Designing a nanobody against Brachyspira flavodoxin

A tyrosine on a helix of Brachyspira flavodoxin, our target, offers a binder both an aromatic ring to pack against and a hydroxyl for hydrogen bonding.

The target sequence: MKNLIFILLSIIILSSCSNENNPDKIIKTDYIVSNIENSEIENNKTENINYTQSGSKILIAYFTWSDNTVVENPASIDVDAETSASVLSPGNAELIATWIQEETGGDLFSIKTQNKYSSDYDECLNQARKERDNNERPALTDKVNNIDDYDVIFLGFPNWWYTCPMAVFTFVESYDLSGKTIIPFCTHGTGGLSRTIRDLKKLLPDNCKVLDPIGVYRPEVKNSKSKVLDWVRKLDY

The starting nanobody: QLQLVESGGGLVQAGGSMRLSCAASRNIILGVVGWHRQAPGKQRELVAKIQFRRTDYADSVKGRFTISRDNTKNTVYLQMNSLKVEDTAVYYCAAYKLASGELYWGQGTQVTVSS

Numbering is sequential along each chain, not by an antibody scheme. All structures and effects on binding here are computed, not measured.

At the start, the nanobody's Val32, His36, Tyr96 and Leu103 surround that tyrosine, target Tyr51. Its first two binding loops, CDR1 and CDR2, reach target Tyr237, and CDR2 also follows the target's Gly55–Ser56 loop. Below, residues belong to the nanobody unless marked as the target's.

1. What happens with aspartate in place of Ile29 in CDR1, plus glycine in place of Tyr96 and threonine in place of Leu98 in CDR3? The design ranks far worse than the start, which remains the running best. Ile29 lies against target Tyr237, Tyr96 against target Tyr51 and Thr52, and Leu98 only grazes the surface. The mutant cannot be placed reliably, perhaps because it gives up so much nonpolar packing.

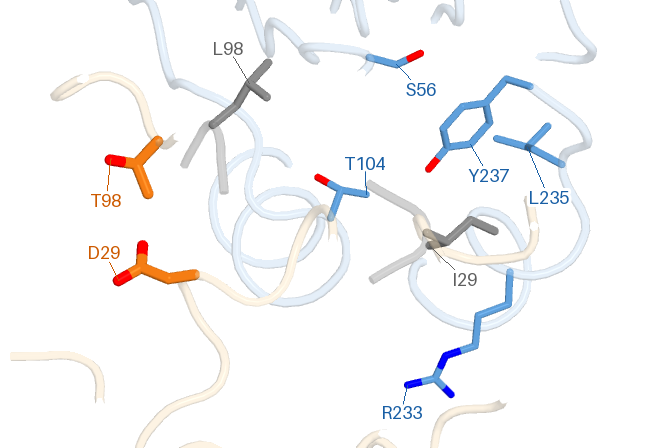
Threonine in place of Leu98 and aspartate in place of Ile29, with old side chains gray, new ones orange, and target residues including Ser56, Thr104 and Tyr237 blue. Throughout, dashed lines are the polar contacts of just the one model drawn; the description keeps to bonds found in a majority of the models.

2. How about phenylalanine in place of Ile29 and proline in place of Gly31 in CDR1, with isoleucine in place of Leu103 in CDR3? Predicted affinity is much lower. In the running best, Gly31 has no stable partner, while Leu103 meets target Glu47 and Tyr51. No dependable complex emerges. Proline may distort the loop, but its effect cannot be separated from the others.

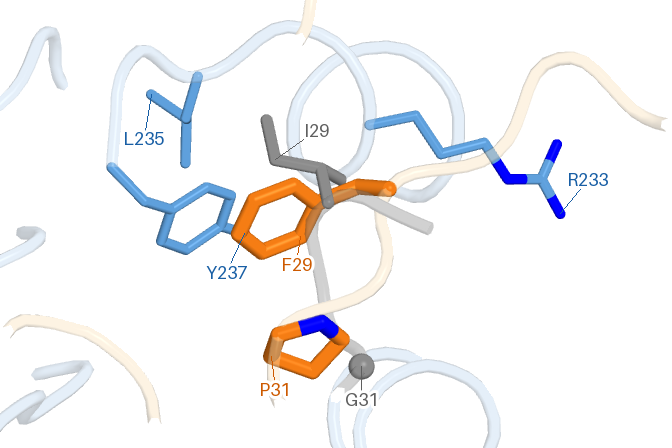
Phenylalanine in place of Ile29 and proline in place of Gly31, overlaid on the earlier pose beside target Arg233, Leu235 and Tyr237.

3. What of phenylalanine in place of both Ile29 and Leu30, with arginine in place of Lys97 in CDR3? The calculation favors this design, and all three mutations enter the running best. Phe30 keeps leucine's contacts with target Thr104 and Tyr237 and adds target Ile58, Glu103 and Val232. Position 29 loses steady contact, and Arg97 just brushes target Glu103. A larger ring filling a partly hydrophobic patch is a plausible reason, though no mutation is tested alone.

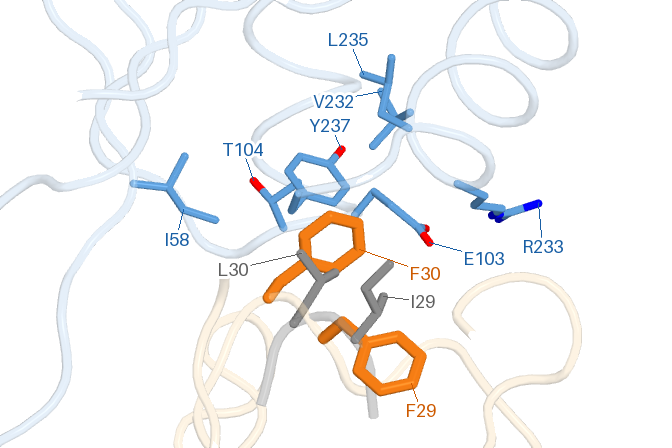
Phenylalanine in place of Leu30 and Ile29, with target Ile58, Thr104, Val232 and Tyr237.

4. What does valine in place of Arg53 do in CDR2? The design is predicted to bind far worse. Arginine sits near the like charge of target Lys209, but it also packs against that residue and target Tyr237, and hydrogen-bonds to the backbone of target Asp236. Valine only skims target Tyr237. Despite new contacts elsewhere, arginine's reach and bonding seem worth more than relief from repulsion.

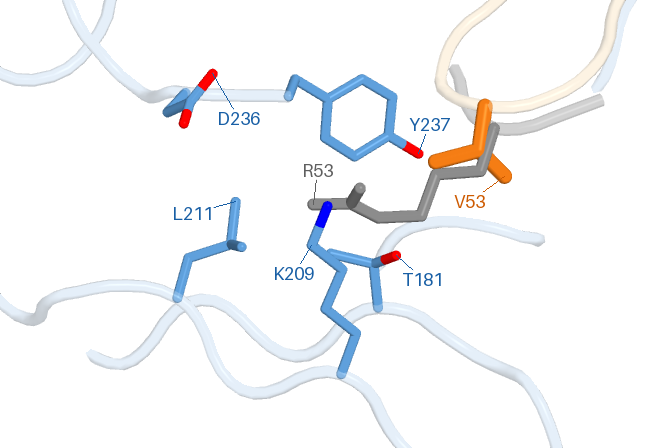
Valine in place of Arg53, with target Lys209, Asp236 and Tyr237.

5. How does a design fare with tyrosine in place of Gln51 in CDR2, threonine in place of Leu98 and glutamine in place of Leu103? It is strongly disfavored by the calculation. Gln51 bonds to the backbone of target Ser56, Leu98 rests on target Ile58 and Gly105, and Leu103 on target Asn48 and Tyr51. The new arrangement is uncertain; crowding by tyrosine and the loss of greasy leucines could both contribute.

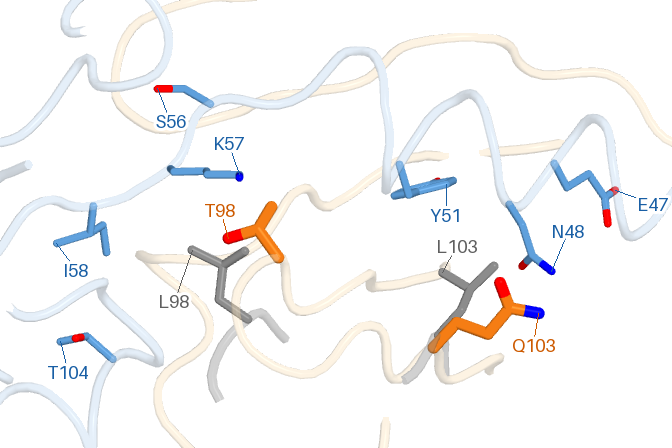
Glutamine in place of Leu103 and threonine in place of Leu98, overlaid on the earlier pose with target Asn48, Tyr51 and Ile58.

6. What follows from lysine in place of Phe30? Predicted affinity is far lower, and the model finds no convincing fit. The ring lies among target Ile58, Val232 and Tyr237, where a charge would probably be costly to bury, even with target Glu103 nearby.

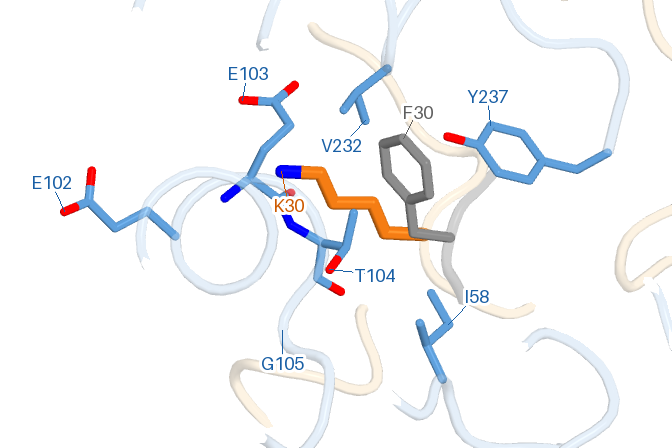
Lysine in place of Phe30, overlaid on the earlier pose with target Ile58, Glu103, Val232 and Tyr237.

7. And histidine in place of Phe30, tryptophan in place of Val32 and threonine in place of Arg53? This design ranks far worse, with no trustworthy placement. Histidine brings polarity to the hydrophobic patch, tryptophan may crowd CDR1's contact with target Tyr51, and threonine probably cannot reach target Asp236. Any of these could be responsible.

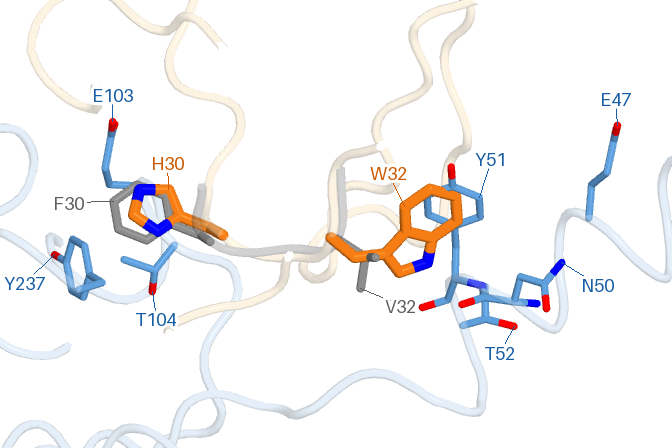
Histidine in place of Phe30 and tryptophan in place of Val32, overlaid on the earlier pose with target Tyr51, Thr104 and Tyr237.

8. What would you expect from glycine in place of Gln51? The nanobody is predicted to bind much worse. Glutamine lies along target Gly55 and Ser56, and its amide suits the backbone of such a loop. Glycine removes that side chain and may loosen CDR2, which could explain why no reliable complex is found.

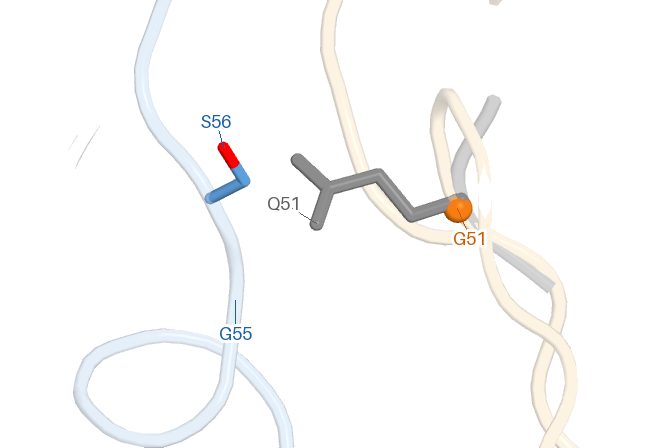
Glycine in place of Gln51, overlaid on the earlier pose with target Gly55 and Ser56.

9. What about phenylalanine in place of Gly31? The design ranks better and becomes the running best. Neither residue holds a steady contact with the target, but the nanobody shifts. Arg26 gains a salt bridge to target Glu103 while nearing the like charge of target Arg233, Phe29 takes over target Tyr237 from Phe30, and Gln51 loses some packing. The benefit is presumably indirect, through the shape of CDR1.

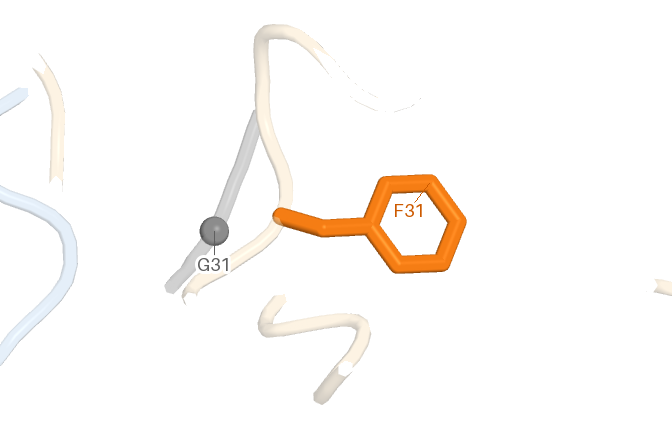
Phenylalanine in place of Gly31, with no target residue close enough to draw.

10. How does phenylalanine in place of Lys49 fare in CDR2? The calculation strongly disfavors it. Lysine hydrogen-bonds to target Ser54 and the backbone of target Asn50, whereas the ring can do neither and only grazes target Tyr51. The nanobody moves, and framework residues Arg44 and Trp105 lose target Glu47, suggesting that lysine helps position this whole face.

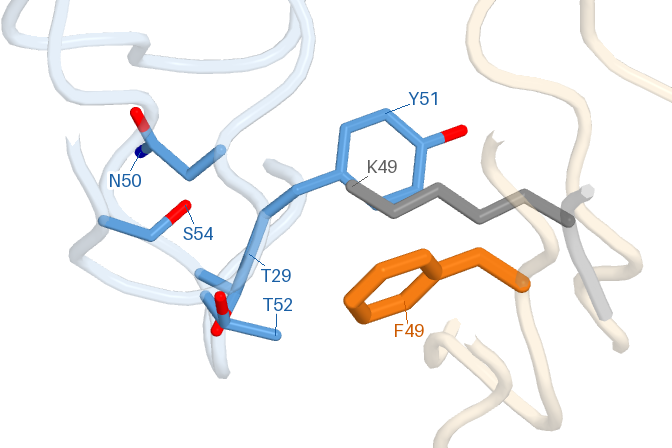
Phenylalanine in place of Lys49, with target Asn50, Tyr51 and Ser54.

11. What comes of asparagine in place of Gln51, with methionine in place of Ala94 and isoleucine in place of Tyr96 in CDR3? Predicted affinity is much lower, and the binding geometry is unresolved. The shorter amide may miss the backbone of target Gly55 and Ser56. Beside target Tyr51, methionine adds bulk where alanine scarcely makes contact, and isoleucine removes an aromatic partner. These effects cannot be told apart.

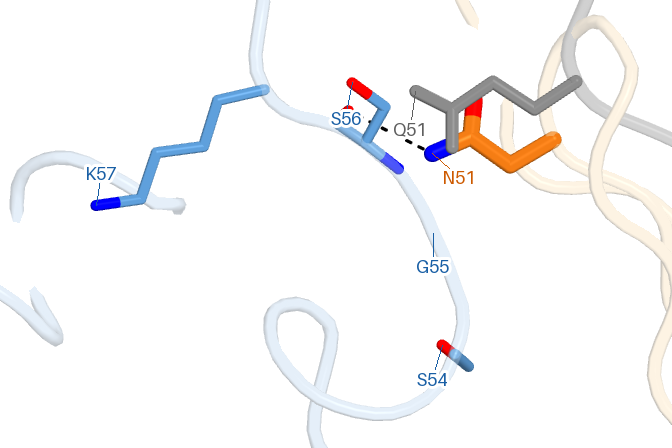
Asparagine in place of Gln51, with target Ser54, Gly55, Ser56 and Lys57.

12. What if the design has threonine in place of Lys49, tryptophan in place of Ala94 and serine in place of Arg97? It ranks far worse. Lysine's hydrogen bonds disappear, as does the salt bridge that Arg97 makes with target Glu103 in the running best. In a shifted pose, Thr49 meets target Thr29, Trp94 brushes target Ile32, and Val32 and His36 leave target Tyr51. Together, the mutations appear to dislodge the nanobody from the tyrosine.

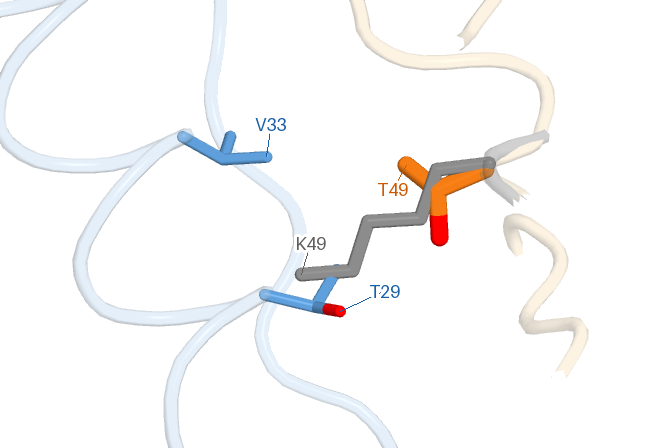
Threonine in place of Lys49, with the old binder overlaid on the new pose beside target Thr29 and Val33.

13. Where do valine in place of Ile28 in CDR1, glycine in place of Phe31 and phenylalanine in place of Tyr96 lead? The design is predicted to bind far worse. Local contacts do not explain it: positions 28 and 31 have no stable partners before or after, and Phe96 still meets target Tyr51 and Thr52. Elsewhere, Gln51 and Arg54 lose bonds to the backbone of target Gly55 and Asp148, respectively. Undoing the ninth design's mutation probably contributes.

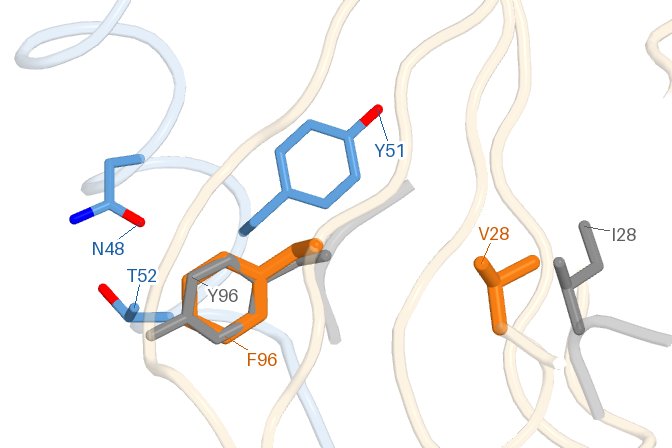
Phenylalanine in place of Tyr96 and valine in place of Ile28, with target Asn48, Tyr51 and Thr52.

14. What happens with valine in place of Phe30, aspartate in place of Arg97 and tryptophan in place of Leu98? The combination is heavily disfavored by the calculation, which settles on no clear pose. Valine may underfill the patch around target Ile58 and Phe154, aspartate could repel target Glu103, and tryptophan may crowd leucine's spot against target Gly55 and Ser56.

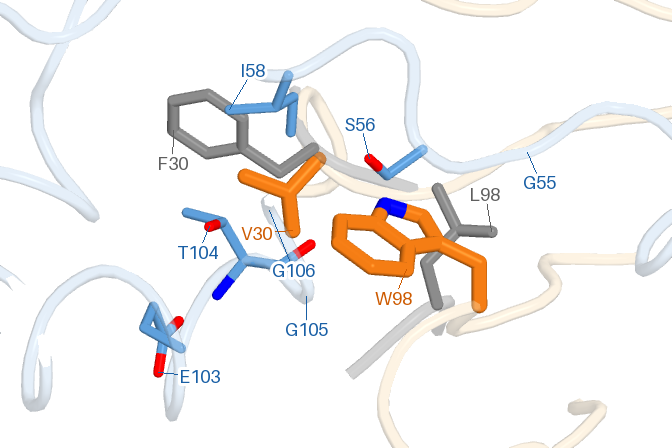
Valine in place of Phe30 and tryptophan in place of Leu98, overlaid on the earlier pose with target Gly55, Ser56, Ile58 and Thr104.

15. What does valine in place of Leu98 do? Predicted affinity is higher, and the mutation joins the running best. Leucine touches target Gly55 and Ser56, while valine keeps only the serine. A compact side chain may sit more comfortably against this loop, but the contacts alone do not account for the gain.

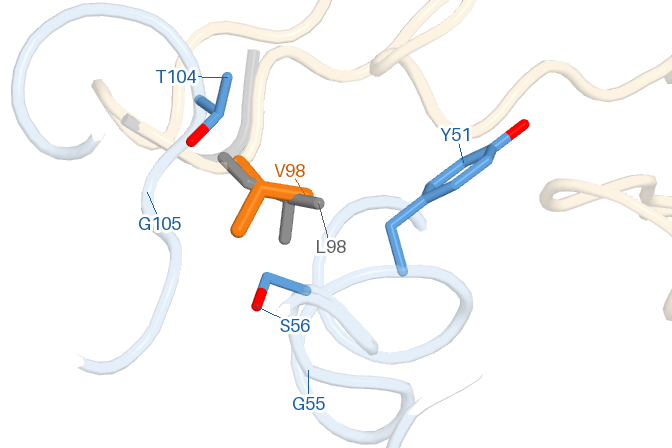
Valine in place of Leu98, with target Gly55, Ser56 and Thr104.

16. How about glutamate in place of Lys49? The design ranks far worse than the running best. Glutamate cannot donate lysine's hydrogen bonds to target Asn50 and Ser54, and only skims target Tyr51. As the pose shifts, Leu46, Tyr96 and Leu103 lose target Asn50, Thr52 and Glu47, respectively. Like phenylalanine and threonine here, it lacks the long, positively charged donor that this position seems to need.

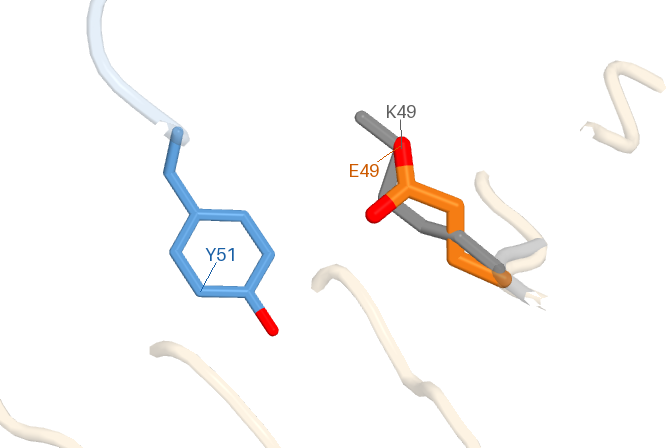
Glutamate in place of Lys49, with the old binder overlaid on the new pose beside target Tyr51.

The best design overall is the fifteenth, which ranks far better than the start and has a confidently predicted interface. It carries phenylalanine in place of Ile29, Leu30 and Gly31, arginine in place of Lys97, and valine in place of Leu98.

Its sequence: QLQLVESGGGLVQAGGSMRLSCAASRNIFFFVVGWHRQAPGKQRELVAKIQFRRTDYADSVKGRFTISRDNTKNTVYLQMNSLKVEDTAVYYCAAYRVASGELYWGQGTQVTVSS

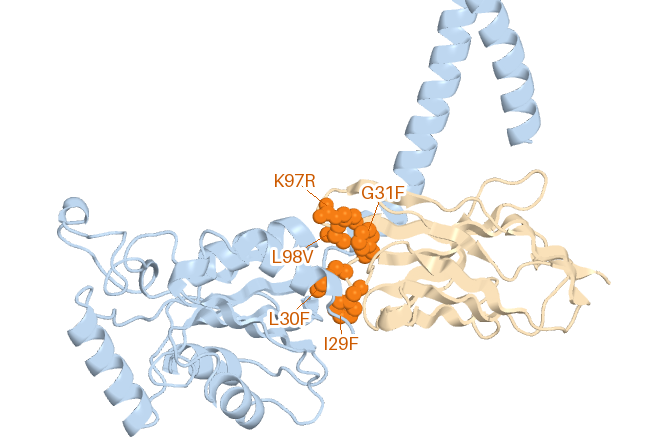
The final complex, with the target pale blue, the binder pale orange, and side chains that differ from the start as orange spheres.

So what does this target want from a binder? The predictions favor keeping target Tyr51 enclosed by Val32, His36, Tyr96 and Leu103, with Arg44 and Trp105 against nearby target Glu47. They favor a large nonpolar ring at position 30, facing target Ile58, Phe154, Val232 and Leu235. Phe29 packs alongside on target Leu211 and Tyr237, and phenylalanine at 31 appears to help without steady contact of its own.

Along the polar surface, the predictions favor long hydrogen-bond donors: Lys49 for target Asn50 and Ser54, Gln51 for the backbone of target Gly55 and Ser56, and Arg53, which ends up bonded to the backbone of target Gly179. The best design also pairs Arg54 with target Asp151, and Arg26 and Arg97 with target Glu103, while compact valine is preferred to leucine at 98.

The clearest things to avoid, as computed, are lysine at 30, an aromatic or acidic residue at 49, and cutting back the side chains at 51 or 53. Extra bulk at 32, 94 or 98 is also suspect, though it is disfavored only in combination with other mutations.